Student: How does an antibody grip a surface where acidic side chains surround a patch of hydrophobic ones? That is the problem posed by this DUF6894 domain-containing protein from Rhizobiaceae.

The target sequence is: MPHFYFNLVDHEGFSGGEEAYAFPDVATALVEAEIVLAEMALDGLPQGPLGRLEVEVLDEARVCVGKVSLELRRQIFP

The starting antibody Fv is: VH: EVQLVESGGGVVQPGGSLRLSCVASGFNFSLARMNWVRQAPGKGLEWVAFVGLREYYKYYAESVRGRFTISRDDSKNTVFLQMDSLRPEDTAIYYCAKESEYIVLGLLRRVLEHWGQGTLVTVSS VL: QSALTQPASVSGSPGQSITISCTGTSSNNIGSDDVSWYRQHPGEAPKAIIFDDSKRLSGISNRFSGSKFGNTASLTISGLQAEDEADYYCAANVGGKRWLFGGGTKVTVL

Backbone model:
């Protein structure tokens, strides 16, 4: 069963990536990353023009094989 | 009734390792975020580590980063703290703490509402 | 040392009011962070008493009140009683996932 690393990016910077976790494939690992992304959003929405929340999924060689991200867009209508 | 029971403390030499456990009951553990907080003898509280609802959502105090690993096993309602490369300054009572969430004016607010009794870790030669 | 500054001790006579301050630093400004307060009697685990700067936890006497102005949070204990003698800690929840504790304040009832 392949192993994946998860790097977390939020308004406080970069964290994670120290441990690998086993999942059947990249698609399953990305679903797990989406769940974490939702929890990160509850802790704080992305802020500023460069703000986004992101989870990068890396393989055993530390190569990025997928990524999920979340941006907040606000539009005020007249 | 929320209950948290820590175990695994003891006496160890510098450079040694210990694994702490915190067994939880009285709430849906899979929906709870967990923390370790320590208190050196005669000193104040120091936050050590956090784990979110998924095991890989975790953060550490800088003083323990690279040496301690927080983890959770939802099938056992247990949060763990693996402590490696222990130093005398890691000597403390280690508390397991559960976060509670409250909605205040549409915002999510958090507090360390429930605490265990703690387990003592002593690092000395 | 501690990320938030509290006085080492505060004392008062029974029936008086006391206030414990909790101040962030320039690198740990707590103006936008929610602050919680914890009471710890000797030999016991901490007990949460205040969250979101001023909200009391269930079962906490209305003699405890909290506030925050700028970079300083305050806990006020009115009608001081012997049982209030304990250590008190503030904490800020930073980024939703990290906790910064104050150094603690020993409250003595004279």
């Amino acid at each position: 069963m392949p192993h994946f690393y998860f790097n977390l990016v939020d308004h406080e910077g970069f964290s994670g990536g120290e441990e690998a976790y086993a999942f059947p494939d990249v698609a399953t690992a990305l679903v797990e990353a989406e769940i974490v992304l939702a929890e990160m959003a509850l802790d704080g929405l992305p802020q500023g023009p460069l703000g986004r929340l992101e989870v990068e999924v890396l393989d055993e060689a530390r190569v990025c094989v997928g990524k999920v991200s979340l941006e907040l867009r606000r539009q005020i209508f007249p | 009734e929320v209950q948290l029971v820590e175990s695994g403390g003891g006496v160890v030499q510098p450079g040694g390792s210990l694994r702490l456990s915190c067994v939880a009951s009285g709430f849906n553990f899979s929906l709870a975020r967990m923390n370790w907080v320590r208190q050196a003898p005669g000193k104040g509280l120091e936050w050590v580590a956090f784990v979110g609802l998924r095991e890989y959502y975790k953060y550490y105090a800088e003083s323990v980063r690279g040496r301690f690993t927080i983890s959770r096993d939802d099938s056992k309602n247990t949060v763990f703290l693996q402590m490696d490369s222990l130093r005398p300054e890691d000597t403390a009572i280690y508390y397991c703490a559960k976060e509670s969430e409250y909605i205040v004016l549409g915002l999510l607010r958090r507090v360390l509402e429930h605490w265990g009794q703690g387990t003592l870790v002593t690092v000395s030669s | 040392q501690s990320a938030l500054t509290q006085p080492a001790s505060v004392s008062g006579s029974p029936g008086q009011s006391i206030t414990i301050s909790c101040t962030g630093t320039s690198s740990n400004n707590i103006g936008s962070d929610d602050v919680s307060w914890y009471r710890q009697h000797p030999g016991e685990a901490p007990k949460a008493i205040i969250f979101d700067d001023s909200k009391r936890l269930s079962g906490i006497s209305n003699r405890f009140s909290g506030s925050k102005f700028g970079n300083t949070a305050s806990l006020t204990i009115s009608g001081l009683q012997a049982e209030d003698e304990a250590d008190y800690y503030c904490a800020a929840n930073v980024g939703g996932k990290r906790w910064l504790f104050g150094g603690g304040t020993k409250v003595t009832v004279l």

Tutor: Carboxylates lose water on burial and need polar partners, while hydrophobic groups need a close fit. Every structure and binding judgment here comes from computation, not experiment. Numbering is sequential along each chain; H: and L: mark the antibody's heavy and light chains, and target residues have no prefix.

Student: Is the H:Gly52Phe candidate worse at binding than the parent sequence, our best design so far?

Tutor: Yes, it is predicted to be worse. This CDR-H2 glycine only grazes Glu39, and with phenylalanine no reliable complex emerges. There may be no room for a ring, but there are no new contacts to confirm that.

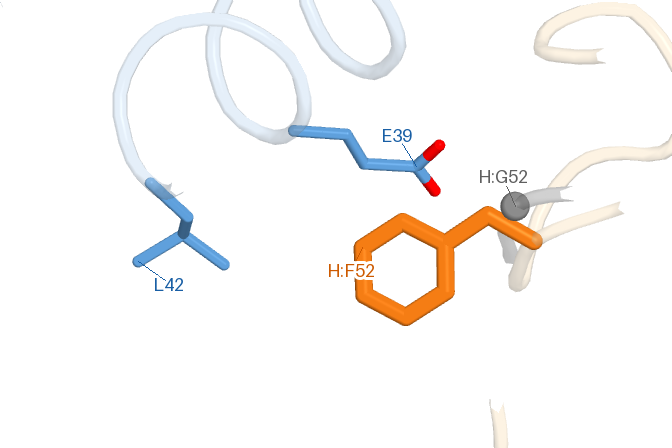
H:Gly52Phe near Glu39 and Leu42, with the old side chain in gray, the new one in orange and target residues in blue. The close-ups each come from a single predicted structure, whose polar contacts are dashed; a bond that most other predictions lack is treated as absent in the text.

Student: Is H:Lys58Arg a stronger binder?

Tutor: No, it is modelled as equivalent, so lysine stays. Either residue at this CDR-H2 position forms a salt bridge with Glu19 and a hydrogen bond to Tyr21, suggesting that both cations can do the job.

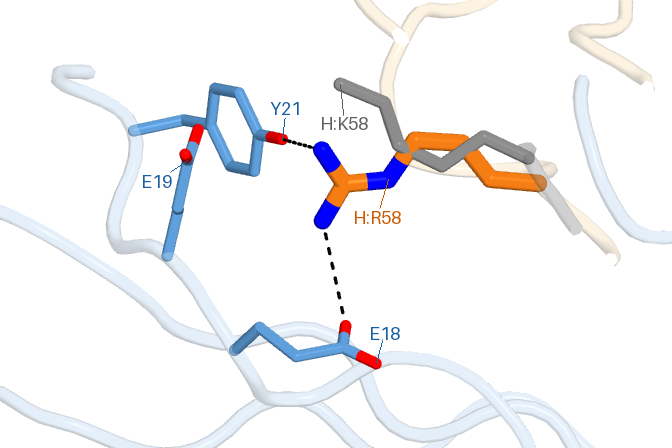
H:Lys58Arg with Glu18, Glu19 and Tyr21.

Student: Will the target be bound less tightly after H:Tyr56Phe?

Tutor: No, far more tightly in the prediction, and this becomes the parent sequence. The CDR-H2 tyrosine lies against Phe6, Tyr21, Phe23, Glu32 and Val36, and hydrogen bonds to Glu32 and its backbone. Phenylalanine gives up those bonds and Phe23 but reaches Leu8. Elsewhere, the framework's H:Arg65 loses its salt bridge with Glu18. I infer that this largely hydrophobic pocket prefers a plain ring to a buried hydroxyl.

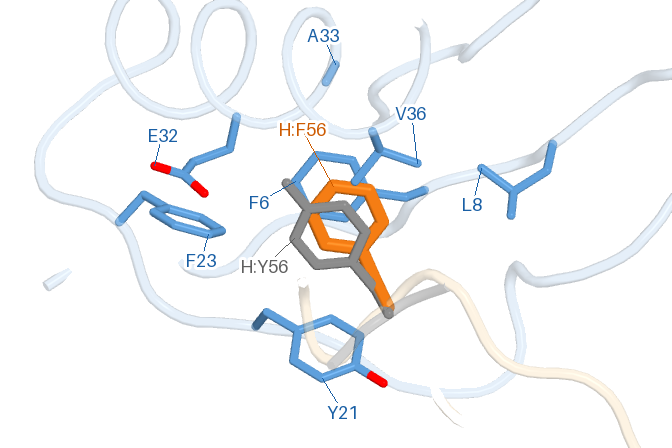
H:Tyr56Phe among Phe6, Leu8, Tyr21, Phe23, Glu32, Ala33 and Val36.

Student: In deciding what to keep, should we expect H:Leu108Lys to bind worse?

Tutor: Yes, worse than the parent sequence, by prediction. Both side chains at this CDR-H3 position merely brush Leu42, so the contacts explain little. The added charge finds no acidic partner.

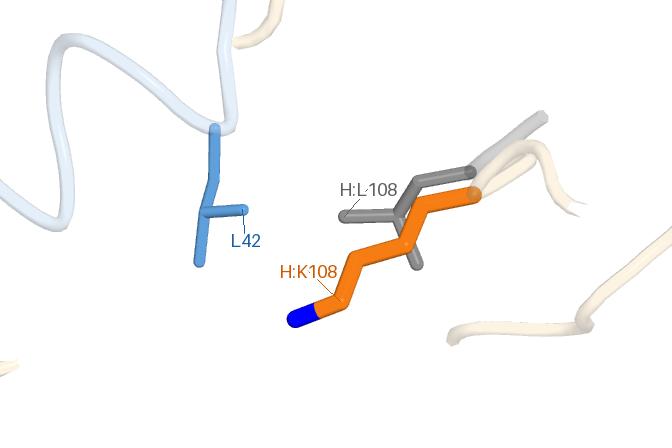
H:Leu108Lys beside Leu42.

Student: What is your verdict on H:Phe50Tyr with H:Arg54His: help, hindrance or neither?

Tutor: A large predicted hindrance. In CDR-H2, H:Tyr50 gains a hydrogen bond to Asp43 where phenylalanine only skims Glu39. H:His54 keeps Val36 and adds a backbone hydrogen bond to Glu39, but loses Ile35 and replaces arginine's salt bridge to Glu32 with a hydrogen bond. The H:Arg33–Glu39 and L:Lys97–Glu12 salt bridges also disappear. Lost charge pairing may be the cost, though neither mutation can be singled out.

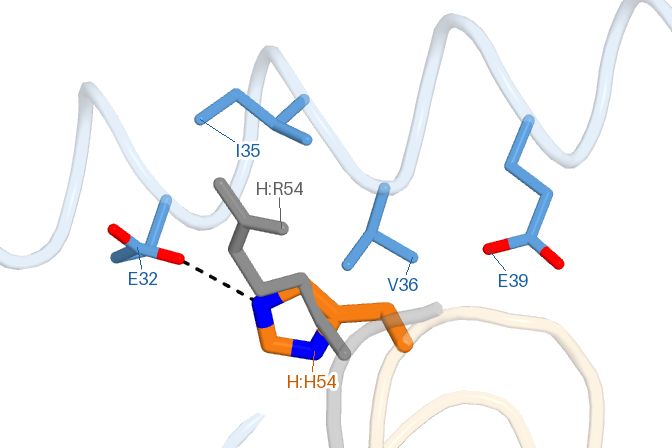
H:Arg54His with Glu32, Ile35, Val36 and Glu39.

Student: What are H:Phe56Tyr and H:Tyr57His together likely to do to binding?

Tutor: Likely diminish it. H:Tyr56 puts the hydroxyl back in the pocket, bonding to the backbone of Glu32 and Ala33. Next door, H:His57 keeps Leu8, Val36 and Glu39 and hydrogen bonds to the last, but loses tyrosine's contact with Met40 and its bond to Asp43. The earlier comparison makes H:Tyr56 suspect, while histidine's own effect is unresolved.

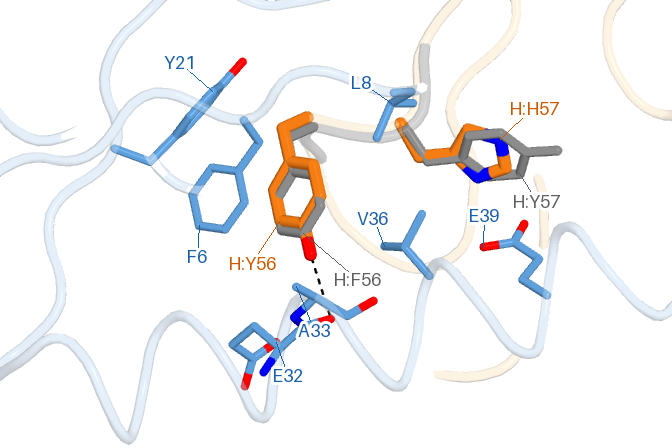
H:Phe56Tyr and H:Tyr57His with Phe6, Leu8, Tyr21, Glu32, Ala33, Val36 and Glu39.

Student: Is H:Glu55Trp worse at binding than the parent sequence?

Tutor: Yes, the model ranks it worse. The CDR-H2 glutamate rests on Tyr21, whereas tryptophan rests on Phe23. Farther away, H:Arg65 regains Glu18 and L:Lys97 loses Glu12. A big ring may suit this edge of the pocket poorly, though the contacts give no clear cause.

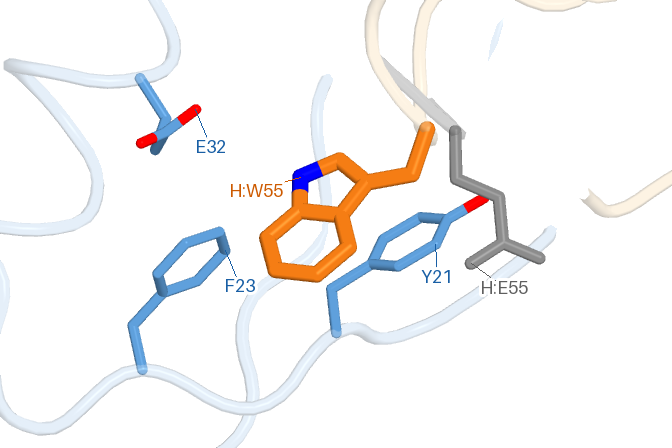
H:Glu55Trp near Tyr21, Phe23 and Glu32.

Student: Is H:Tyr57Arg a stronger binder?

Tutor: Yes, it is predicted to be stronger, and it becomes the parent sequence. Arginine preserves tyrosine's packing against Leu8, Val36, Glu39 and Met40, while the hydrogen bond to Asp43 gives way to salt bridges with both Glu39 and Asp43. H:Leu108 also settles against Leu42, and H:Arg33 against Glu39. Arginine plausibly fits because its long stem covers the hydrophobic residues and its charged tip reaches the acids.

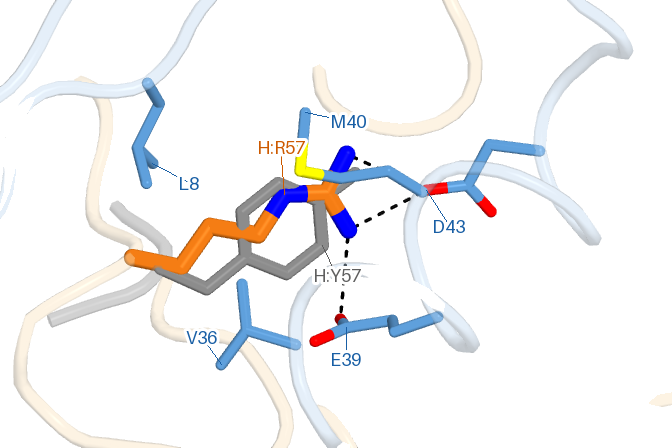
H:Tyr57Arg with Leu8, Val36, Glu39, Met40 and Asp43.

Student: Will the target be bound less tightly after L:Gly95Glu?

Tutor: No, about equally tightly in the model, so glycine stays. This CDR-L3 glycine has only glancing contact with His11, Glu12 and Asp43. Glutamate hydrogen bonds to His11 and leans on Glu12, but that brings two negative charges together. The gain and the repulsion may cancel.

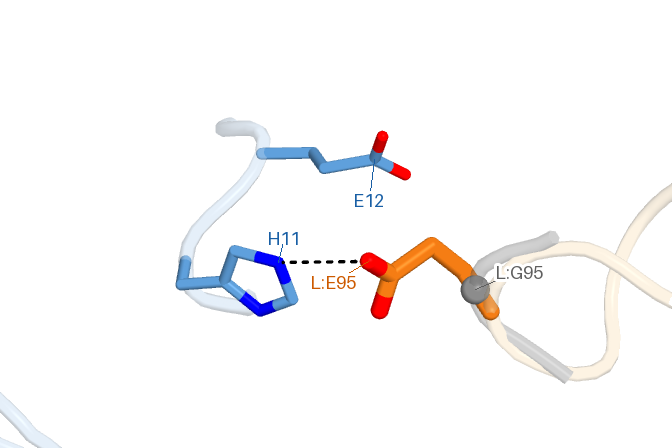
L:Gly95Glu beside His11 and Glu12.

Student: Should we expect H:Glu55Tyr to bind worse than the parent sequence?

Tutor: Yes, far worse, according to the prediction. Tyrosine lies against Tyr21 just as glutamate does, but H:Phe56 loses Leu8 and H:Lys58 loses its hydrogen bond to Tyr21. Taken with tryptophan, this suggests that aromatic bulk here unsettles other contacts.

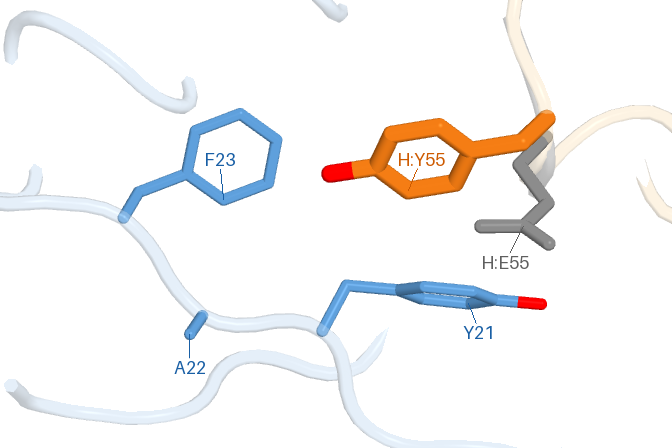
H:Glu55Tyr near Tyr21, Ala22 and Phe23.

Student: And your verdict on H:Lys58Arg with H:Leu108Phe?

Tutor: A hindrance, as computed. H:Arg58 keeps lysine's links to Glu19 and Tyr21, and H:Phe108 touches Leu42 as leucine does, but H:Phe56 loses Leu8. Since H:Lys58Arg alone is neutral in an earlier parent sequence, H:Phe108 is the likelier cause, though it is not tested alone.

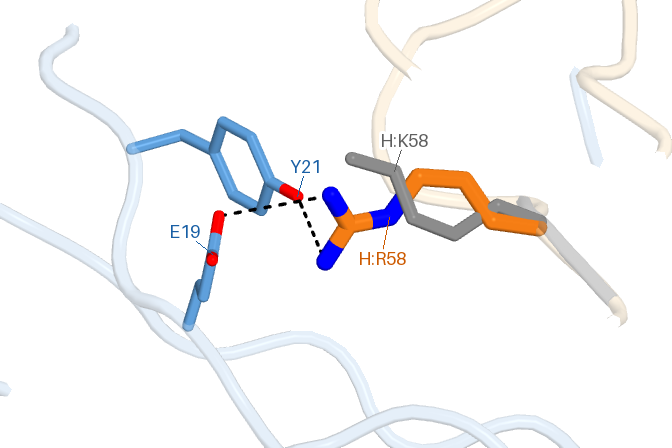
H:Lys58Arg with Glu19 and Tyr21.

Student: What's L:Gly96Glu likely to do to binding?

Tutor: Likely diminish it greatly. This CDR-L3 glycine sits at the fringe of Asp43, and the glutamate at the fringe of Glu12, while H:Glu55 gains a backbone hydrogen bond to Tyr21. Such faint contacts don't explain so large a drop. Repulsion from the acidic surface or lost loop flexibility could contribute.

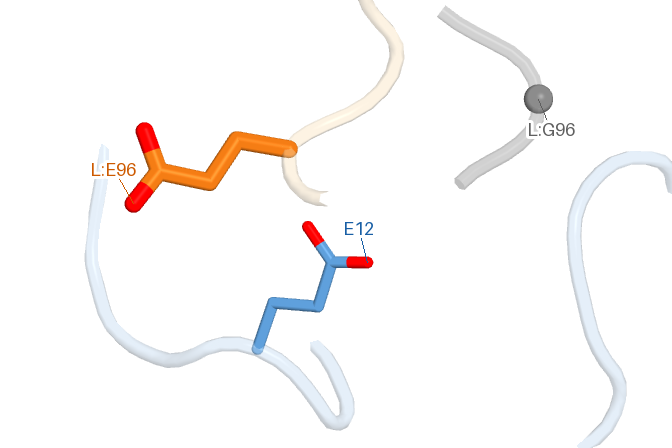
L:Gly96Glu near Glu12, with the old binder laid onto the new pose.

Student: Is the candidate with H:Arg33Phe and L:Lys97Arg worse at binding?

Tutor: Yes, it is predicted to be far worse, and it yields no trustworthy binding arrangement. In the parent sequence, H:Arg33 of CDR-H1 forms salt bridges with Glu39 and Asp43, and L:Lys97 of CDR-L3 with Asp10 and Glu12. Phenylalanine removes a charge whereas arginine conserves one, so I suspect H:Arg33Phe, but the pair cannot establish that.

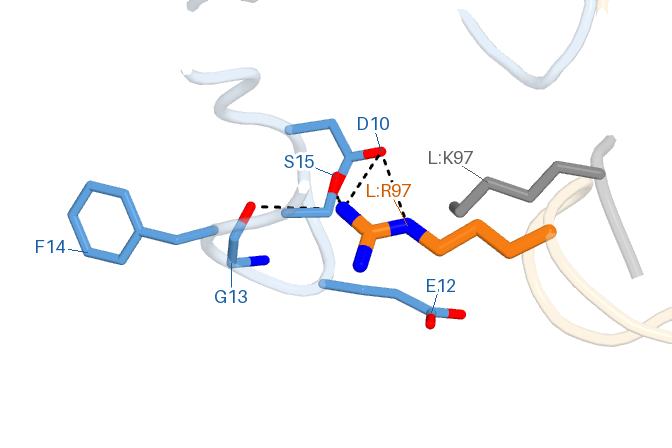
L:Lys97Arg with Asp10, Glu12, Gly13, Phe14 and Ser15.

Student: Do H:Leu53Asn and H:Phe56Tyr make a stronger binder?

Tutor: No, a much weaker one is predicted. In CDR-H2, H:Asn53 retains leucine's packing and backbone hydrogen bond with Glu39. H:Tyr56 keeps most of the ring's contacts but trades packing on Glu32 for a bond to its backbone. The result again fits a pocket that disfavors the hydroxyl, although losing leucine's hydrophobic surface may matter too.

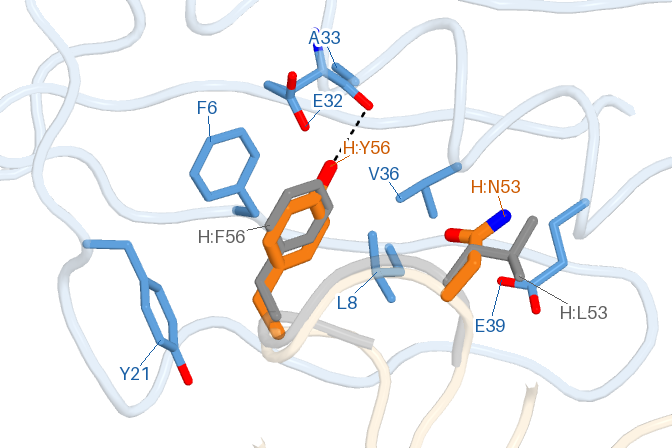
H:Leu53Asn and H:Phe56Tyr with Phe6, Leu8, Tyr21, Glu32, Ala33, Val36 and Glu39.

Student: Will the target be bound less tightly after H:Gly52Ile with H:Phe56Leu?

Tutor: Yes, far less tightly by prediction, and the model finds no convincing placement. The pair adds bulk at the glycine near Glu39 and removes the ring that lies against Phe6, Leu8 and Tyr21. H:Gly52Phe likewise leaves the complex uncertain, so crowding is plausible, and we cannot judge H:Leu56 separately.

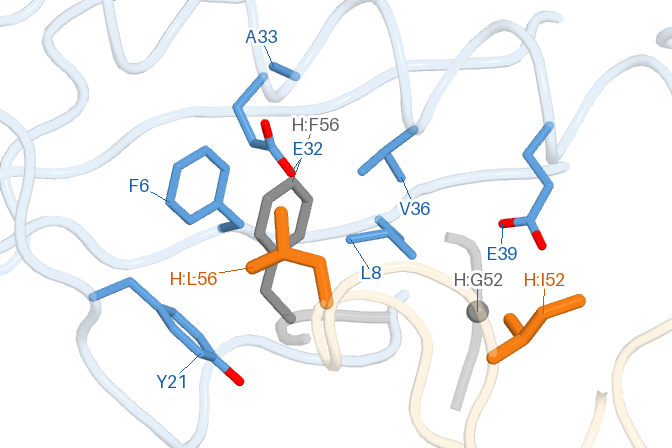
H:Gly52Ile and H:Phe56Leu with Phe6, Leu8, Tyr21, Glu32, Ala33, Val36 and Glu39.

Student: Should we expect H:Leu105Lys with L:Lys97Arg to bind worse than the parent sequence?

Tutor: No, it is predicted to bind better, and both mutations are kept. Neither leucine nor lysine at H:105, in CDR-H3, touches the target consistently. L:Arg97 keeps the Asp10 salt bridge, swaps the Glu12 bridge for packing, and hydrogen bonds to the Gly13 backbone. H:Arg57 gains a salt bridge with Asp10, while L:Arg98 loses its own with Glu12. The rearranged contacts or the extra positive charge could help, and the credit cannot be divided. L:Arg97 is evidently tolerated here, which strengthens the earlier suspicion of H:Arg33Phe.

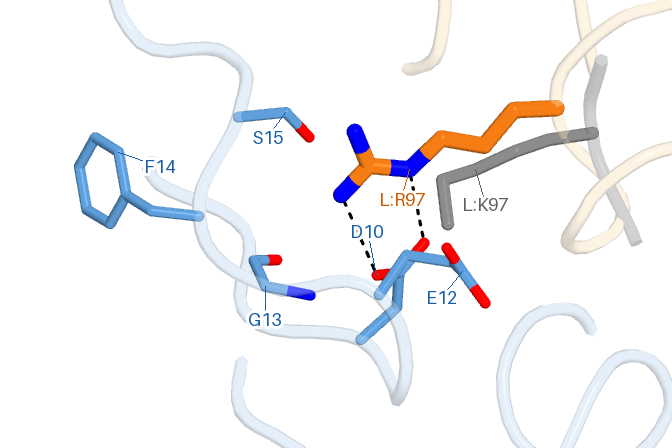
L:Lys97Arg with Asp10, Glu12, Gly13, Phe14 and Ser15.

Student: Which design comes out best overall?

Tutor: That last candidate, which carries H:Tyr56Phe, H:Tyr57Arg, H:Leu105Lys and L:Lys97Arg. It is predicted to bind far better than the start, with a confidently modelled interface.

Its sequence is: VH: EVQLVESGGGVVQPGGSLRLSCVASGFNFSLARMNWVRQAPGKGLEWVAFVGLREFRKYYAESVRGRFTISRDDSKNTVFLQMDSLRPEDTAIYYCAKESEYIVKGLLRRVLEHWGQGTLVTVSS VL: QSALTQPASVSGSPGQSITISCTGTSSNNIGSDDVSWYRQHPGEAPKAIIFDDSKRLSGISNRFSGSKFGNTASLTISGLQAEDEADYYCAANVGGRRWLFGGGTKVTVL

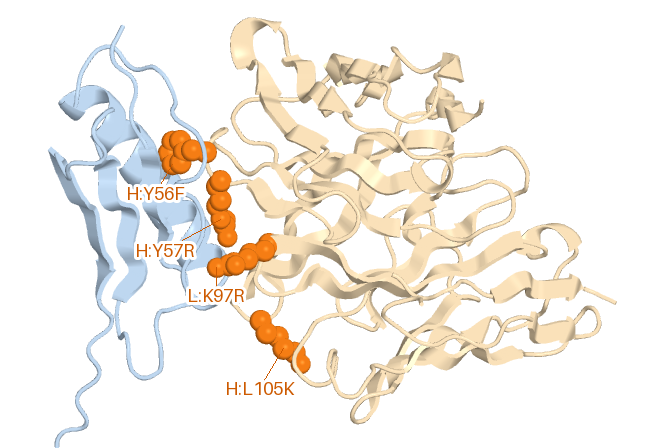
The whole final complex, with the target in pale blue, the binder in pale orange and side chains that differ from the start as orange spheres.

Student: So what does this target want from a binder?

Tutor: The predictions favor a hydrophobic anchor surrounded by well-placed positive charges, with CDR-H2 carrying most of the interface. H:Phe56 supplies a ring without a hydroxyl against Phe6, Leu8, Tyr21 and Val36. H:Arg57 covers Leu8, Val36 and Met40 while pairing with Asp10, Glu39 and Asp43.

Around them, the favored design has H:Arg33 facing Glu39 and Asp43, H:Arg54 facing Glu32, H:Arg110 facing Asp43 and L:Arg97 facing Asp10. Either lysine or arginine serves at H:58, opposite Glu19. H:Leu53 against Glu39, H:Tyr59 against Ser15 and H:Leu108 against Leu42 complete the fit.

The predictions argue against bulk at H:52, large aromatics at H:55, tyrosine at H:56, glutamate at L:96 and lysine at H:108, so positive charge does not help everywhere. Less certainly, because the evidence comes from paired mutations, they also discourage phenylalanine at H:108 and giving up the arginines at H:33 and H:54.